User: The site on this DNA-binding MarR family transcriptional regulator from Actinomycetota mixes greasy patches with acidic, basic and neutral polar side chains. How does a helical minibinder of 68 residues cover the former while giving the latter partners to replace the water they lose?

Target sequence: MPASDQPTPPPPCGTEIPRLGYLLKHAALHYMRLTAAELEPLGIGPQQWAALNCLDEQAGLSQREVAELLGVDRTTMVALIDHLQKQGWVERHPRPDDRRKNDVRLTAEGRDVLRRGADVIDDCERRFLAALPDPGADQFKRALQAVIDAG

Starting binder: PSEEELRELLRELRRIFEEIIENPGDEEAHERFHRRFRELAEMARESGNEEILEEALDLQFFVLQFHQ

Co-folded model of the target and the binder:
Amino acid sequence: MPASDQPTPPPPCGTEIPRLGYLLKHAALHYMRLTAAELEPLGIGPQQWAALNCLDEQAGLSQREVAELLGVDRTTMVALIDHLQKQGWVERHPRPDDRRKNDVRLTAEGRDVLRRGADVIDDCERRFLAALPDPGADQFKRALQAVIDAG
Amino acid sequence: PSEEELRELLRELRRIFEEIIENPGDEEAHERFHRRFRELAEMARESGNEEILEEALDLQFFVLQFHQ
Repeated sequence: MPASDQPTPPPPCGTEIPRLGYLLKHAALHYMRLTAAELEPLGIGPQQWAALNCLDEQAGLSQREVAELLGVDRTTMVALIDHLQKQGWVERHPRPDDRRKNDVRLTAEGRDVLRRGADVIDDCERRFLAALPDPGADQFKRALQAVIDAG
Repeated sequence: PSEEELRELLRELRRIFEEIIENPGDEEAHERFHRRFRELAEMARESGNEEILEEALDLQFFVLQFHQ
């Protein structure tokens, strides 16, 4: 019973290398948490930033089209767009070909927060990769790109 | 819905999130997450609780990275 009375230091890591799926999951979670934390001072969450980025890349999208690109259902999209509009980052415009439908577009403030968020994201990448011992960031990214390209 | 009710739903959503992180292939946990997320997001939006809505949206974004 006294095993808790004498804490043992954790054993060295690496008695067995975890499967790739585990490694990719935890690396992605680490990166996502870093980016969420660094975006917080801008007052924007990761999903909000992703939505603004999507709207900037493809102007003139309806709410349904944005939902499809983001991979979210209608309920989520309604909530997200309402939230972004309350923040002053997006607005709805009637479509010329069907006034019953609305395009969702960035405001000037929305484009500004998107641009500032992009600077934050660039810095997050440098910080994330700076934690690598040897080899450096370049070799890591090349390996990921090669795997992605092979699919 | 009261602030306390929304916070309790958010705590439950976070618990399901942790289940998914520990086992991303758990389809039942994903279904429970999305069902509870939709409920919370609608309630938070209708009540004007933007802080809780943002927290829920962030969790949903992370979950979507592991199951689609």

Advisor: The starting design reaches the site mainly with its second and third helices, offering leucines and phenylalanines to nonpolar surfaces and charged residues to opposite charges. All structures and binding effects here are computed, not measured. Each variant is compared with the parent sequence, meaning the best design up to that point.

User: What does L57S do in the binder's third helix?

Advisor: Predicted affinity decreases. The binder's Leu57 rests against the target's Leu80, whereas the serine variant cannot be placed on the target with confidence. A small polar side chain probably leaves that hydrophobic spot uncovered. Leucine stays.

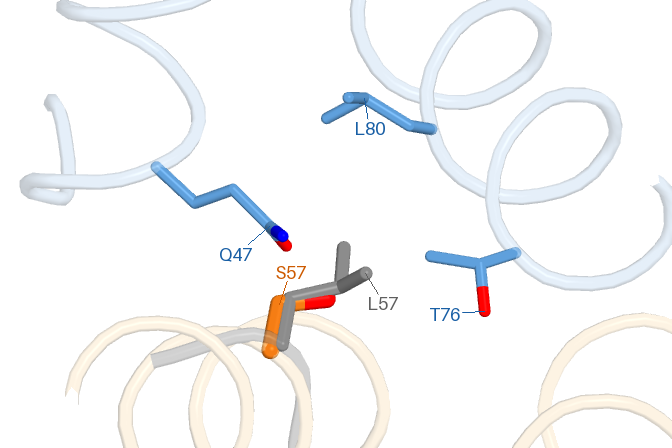
L57S laid onto the parent's pose near the target's Gln47, Thr76 and Leu80, with the old side chain gray, the new one orange and target residues blue. Here and below, any dashes link polar atoms that lie close in one sampled model; only those that persist from model to model count as bonds in the text.

User: And F37L, in the second helix?

Advisor: Predicted affinity increases greatly. Both side chains touch the target's Thr76, but with leucine, the binder's Leu53 and Gln60 reach the target's Ala79 and Val72, respectively. Binder Arg38 loses its salt bridge to target Asp73, and binder Gln60 its hydrogen bond to Thr76. The smaller side chain may let the helices settle better. F37L enters the parent sequence.

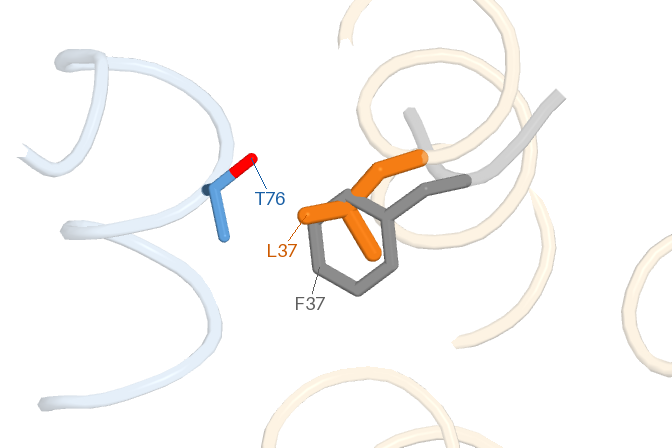
F37L beside the target's Thr76.

User: How does E22M, in the first helix, fare?

Advisor: There is a large decrease in predicted affinity. Glutamate and methionine alike only graze the target's Lys25, so the contacts do not explain the result. The parent keeps Glu22.

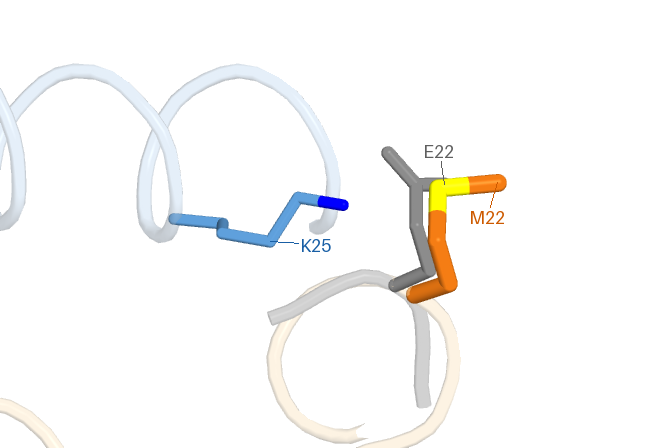
E22M near the target's Lys25.

User: What about E50D together with Q60D?

Advisor: Predicted affinity increases sharply, and both replacements are carried forward. The binder's Asp50 keeps the salt bridge to target Lys86 and still touches target His83. The hydrogen bond to that histidine passes from binder position 50 to Glu54, which leaves target Gln48.

The binder's Asp60 hydrogen-bonds to target Gln47, as the glutamine did, but no longer touches target Val72. Binder Arg38 also regains its salt bridge to target Asp73. Shorter side chains may hold their partners with less loss of freedom, though the credit cannot be divided between the two.

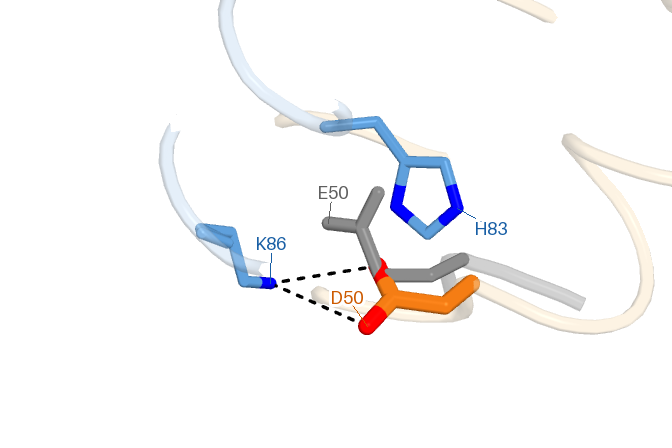
E50D with the target's His83 and Lys86.

User: What happens with R38H?

Advisor: It decreases predicted affinity. Histidine still touches the target's Asp73 and Thr75, but a hydrogen bond replaces the salt bridge to Asp73. Binder Arg45 and Leu53 also lose contact with target Val78 and Ala79, respectively. A shorter, mostly neutral side chain probably suits this acidic spot less well, and Arg38 is retained.

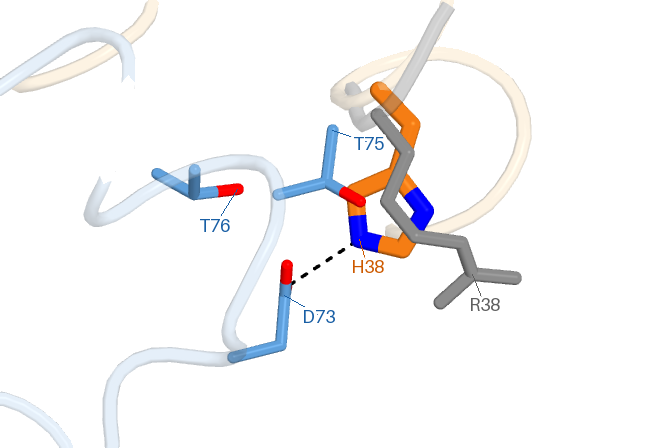
R38H among the target's Asp73, Thr75 and Thr76.

User: Suppose A41L is combined with E54M.

Advisor: Predicted affinity decreases, so neither is adopted. The binder's Leu41 meets target Thr76 and Ala79, which alanine hardly reaches. Its Met54 touches target Ile44, Gln48 and His83 but gives up the hydrogen bond to His83. Meanwhile, binder Leu37 loses target Thr76, and binder Arg45 loses close contact with target Val78 and Asp82. Crowding, the missing bond or both could be responsible.

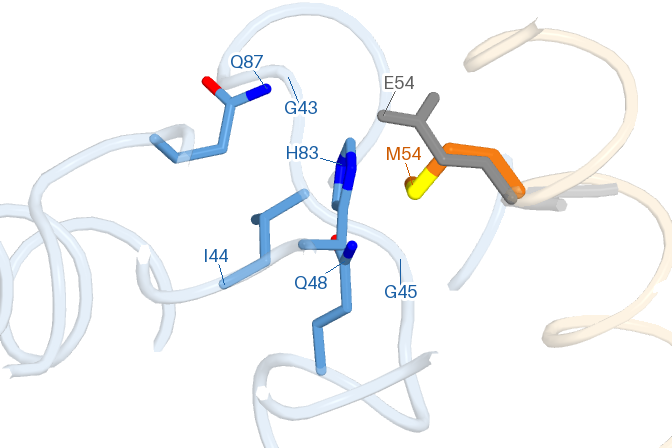
E54M near the target's Ile44, Gln48 and His83.

User: What is the effect of D60N?

Advisor: A steep decrease in predicted affinity follows. Asparagine keeps the hydrogen bond to target Gln47, and contacts shift elsewhere: binder Phe61 gains target Ala50, for example, while binder Leu53 loses target His83. Because the two side chains are nearly the same size, charge is the likely difference, a carboxylate being the stronger hydrogen-bond acceptor. Asp60 remains.

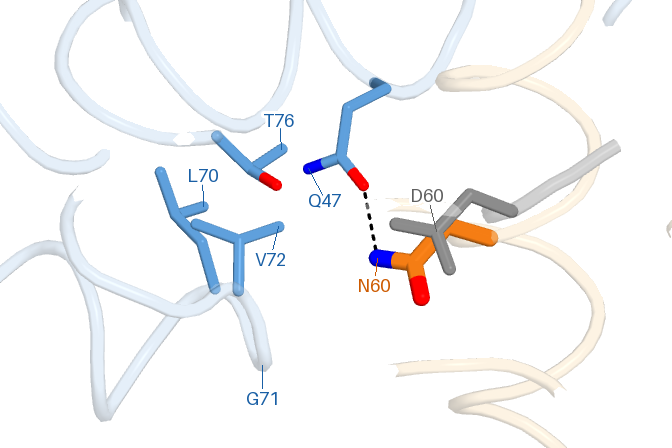
D60N with the target's Gln47, Val72 and Thr76.

User: And D58N with L64N?

Advisor: For this pair, predicted affinity decreases. Binder position 58 touches target Pro46 either way. At position 64, leucine's nonpolar contact with target Gly71 becomes a hydrogen bond to that glycine's backbone. The new bond may not repay the cost of shedding water, but removing the charge at 58 could matter too. The parent sequence is unchanged.

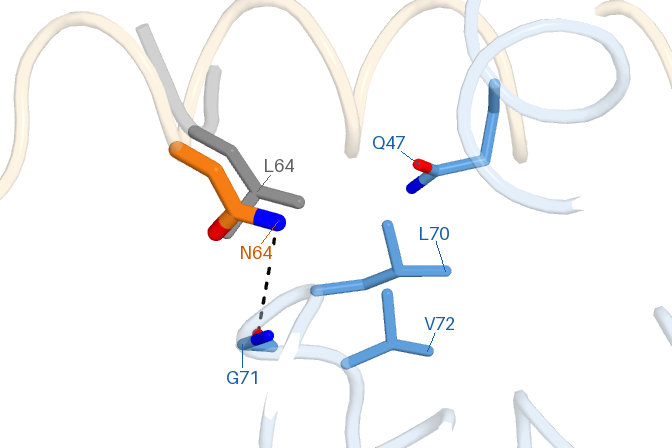
L64N beside the target's Leu70, Gly71 and Val72.

User: How does F61Y compare?

Advisor: Predicted affinity is about the same. Either ring lies against the target's Pro46 and Gln47, and tyrosine's hydroxyl gains no hydrogen bond to the target. The extra group seems tolerated without helping, so Phe61 stays.

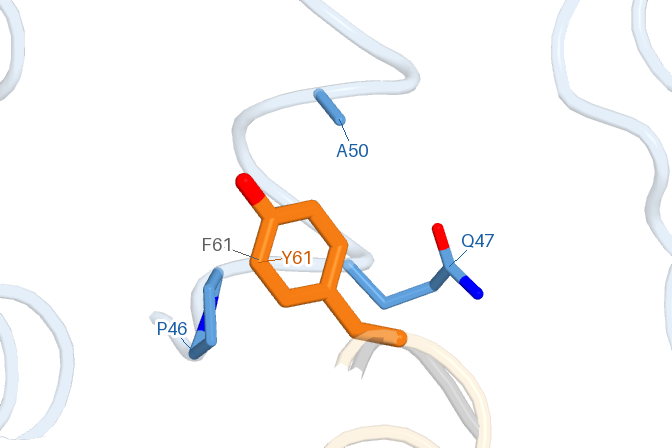
F61Y with the target's Pro46, Gln47 and Ala50.

User: What do E54A and L64M do together?

Advisor: They decrease predicted affinity substantially and are dropped. The binder's Ala54 cannot hydrogen-bond to target His83 and scarcely reaches it, and binder Leu53 loses that histidine too. The binder's Met64 keeps target Gly71 and adds Val72. Weaker engagement of His83 is a plausible cause, although the methionine may share the blame.

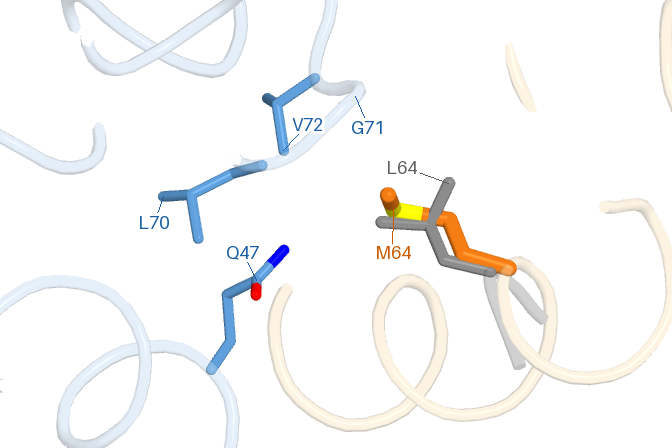
L64M near the target's Leu70, Gly71 and Val72.

User: What about R45I, in the second helix?

Advisor: Predicted affinity decreases. Isoleucine preserves contact with the target's Val78 and Ala79 but loses Asp82, salt bridge included. Arginine probably fits because it does both jobs, laying its hydrocarbon stem along the nonpolar residues and presenting its charge to the acid. The parent keeps it.

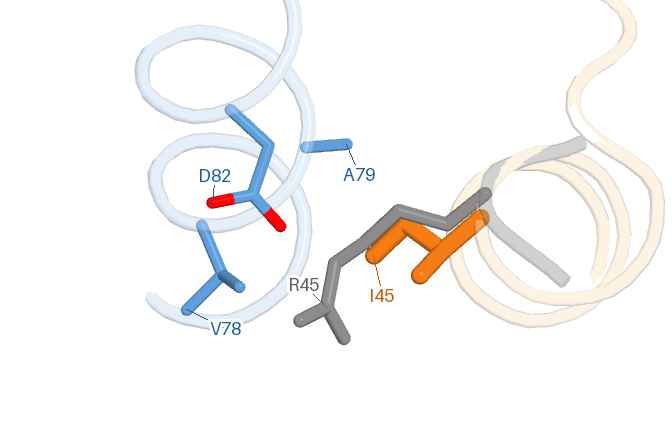
R45I with the target's Val78, Ala79 and Asp82.

User: And L57I paired with F62Y?

Advisor: The result is a decrease in predicted affinity. The binder's Ile57 touches target Gln47 and Leu80, just as leucine does. Its Tyr62 stays against target Met32, adding a hydrogen bond to that residue's backbone and a contact with target Met1. However, binder Asp60 loses its bond to Gln47, and binder Leu53 loses target His83. Either replacement might nudge the third helix out of place, and neither is kept.

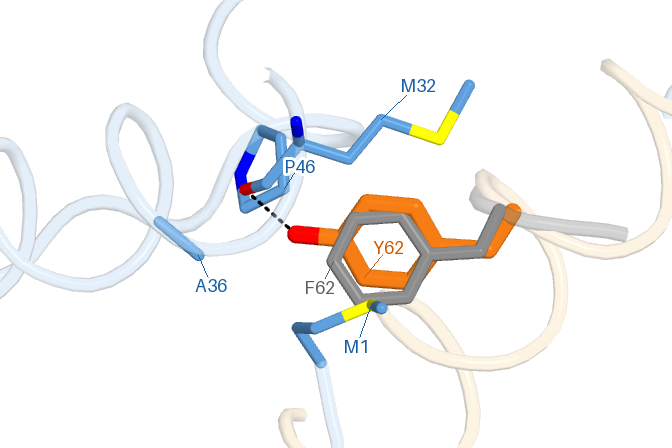
F62Y near the target's Met1, Met32, Ala36 and Pro46.

User: What does E22R do?

Advisor: It leaves predicted affinity essentially unchanged. Arginine, like glutamate, only skims the target's Lys25. Since reversing the charge makes so little difference, attraction to that lysine seems unimportant. Glu22 stays.

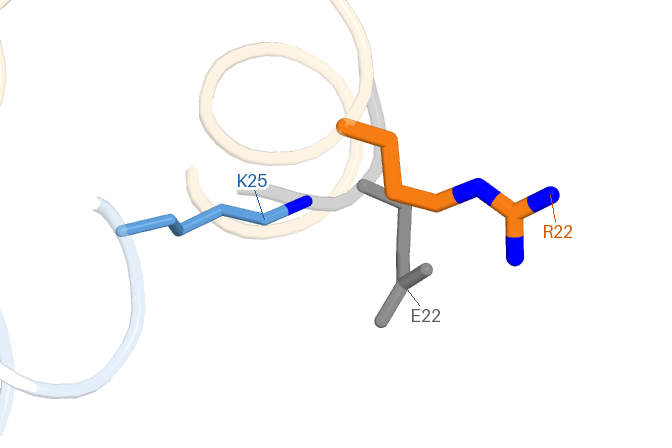
E22R near the target's Lys25.

User: And E22A?

Advisor: Predicted affinity holds about steady, and the parent sequence stands. Alanine also has minimal contact with target Lys25. Binder position 22 apparently needs neither charge nor length, which leaves the large penalty for methionine unexplained.

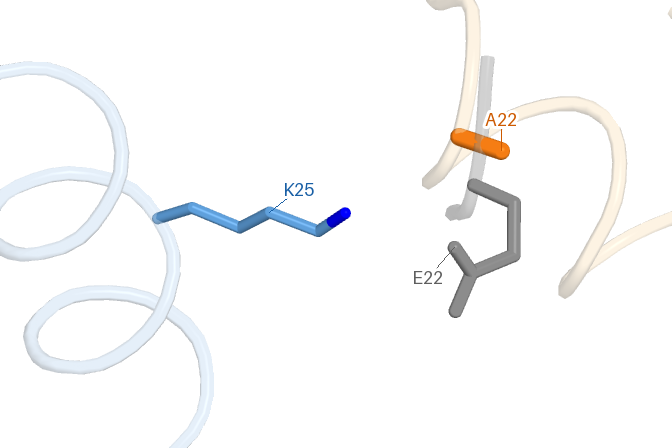
E22A near the target's Lys25.

User: How do D60Q and Q65V fare together?

Advisor: Predicted affinity decreases markedly. The binder's Gln60 bonds to target Gln47 and touches Val72 again, while its Val65 maintains contact with target Met32. Binder Arg38 loses its salt bridge to target Asp73, and binder Phe66 loses Met32. This fits the preference for aspartate at 60 seen with D60N, but valine, a poor helix former, could contribute. Both are set aside.

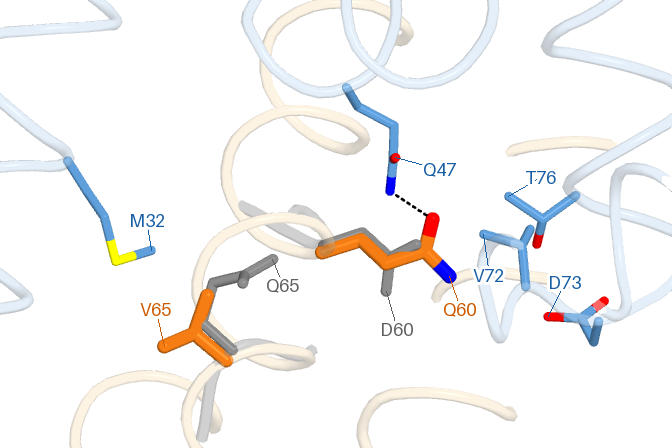
D60Q and Q65V with the target's Met32, Gln47, Val72 and Asp73.

User: What about L37R with L57N?

Advisor: Predicted affinity decreases heavily, and no reliable bound arrangement emerges. In the parent, binder Leu37 contacts target Thr76, and binder Leu57 contacts target Gln47 and Leu80. Putting charged and polar groups there probably disrupts the hydrophobic center of the interface, echoing L57S, though each replacement's share is unknown. Both leucines remain.

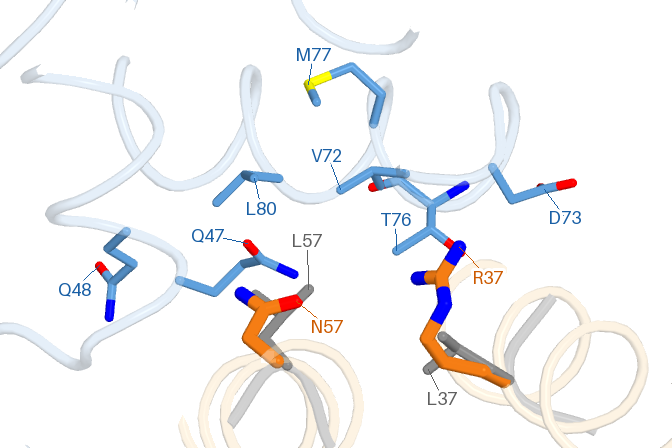
L37R and L57N laid onto the parent's pose near the target's Gln47, Thr76 and Leu80.

User: What happens when E54M accompanies L64M?

Advisor: The variant shows a large decrease in predicted affinity and is not adopted. The binder's Met54 touches target Gln48, Leu80 and His83 without a hydrogen bond, although binder Asp50 picks one up to His83. Its Met64 stays against target Gly71. Farther off, binder Leu37 loses target Thr76, and binder Arg38 loses target Thr75 and the salt bridge to Asp73. The second helix may be shifting, but neither methionine can be singled out.

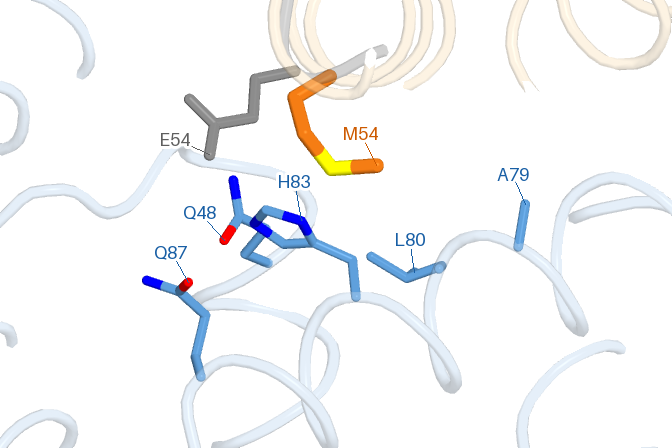
E54M among the target's Gln48, Leu80 and His83.

User: Which design comes out best overall?

Advisor: It is the one carrying F37L, E50D and Q60D. Its predicted affinity is far higher than the starting design's, and its interface is modelled with confidence.

Final binder: PSEEELRELLRELRRIFEEIIENPGDEEAHERFHRRLRELAEMARESGNDEILEEALDLDFFVLQFHQ

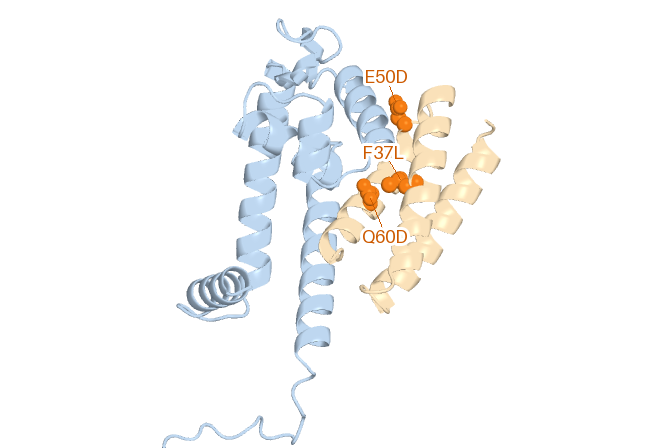
The whole final complex, with the target pale blue, the binder pale orange and the side chains that differ from the start as orange spheres.

User: So what does this target want from a binder?

Advisor: The predictions favor a hydrophobic center of moderate bulk: leucine at binder position 37 against target Thr76, and at 57 against target Leu80. Binder position 61 accepts phenylalanine or tyrosine over target Pro46 and Gln47. The binder's Ile21, Phe62 and Phe66 cover the target's Leu29 and Met32, though none is varied alone.

Around that center, they favor arginines at binder positions 38 and 45, facing target Asp73 and Asp82, and aspartate at 60, facing target Gln47. The binder's Asp50 and Glu54 engage target Lys86 and His83, and its Leu64 lies against target Gly71, but support for these comes only from paired replacements.

The predictions argue against small polar residues at binder position 57, removing the charge at 38, 45 or 60, and methionine at 22. Every variant that replaces the binder's Glu54 or Leu64 also has lower predicted affinity, even when it gains new contacts with the target.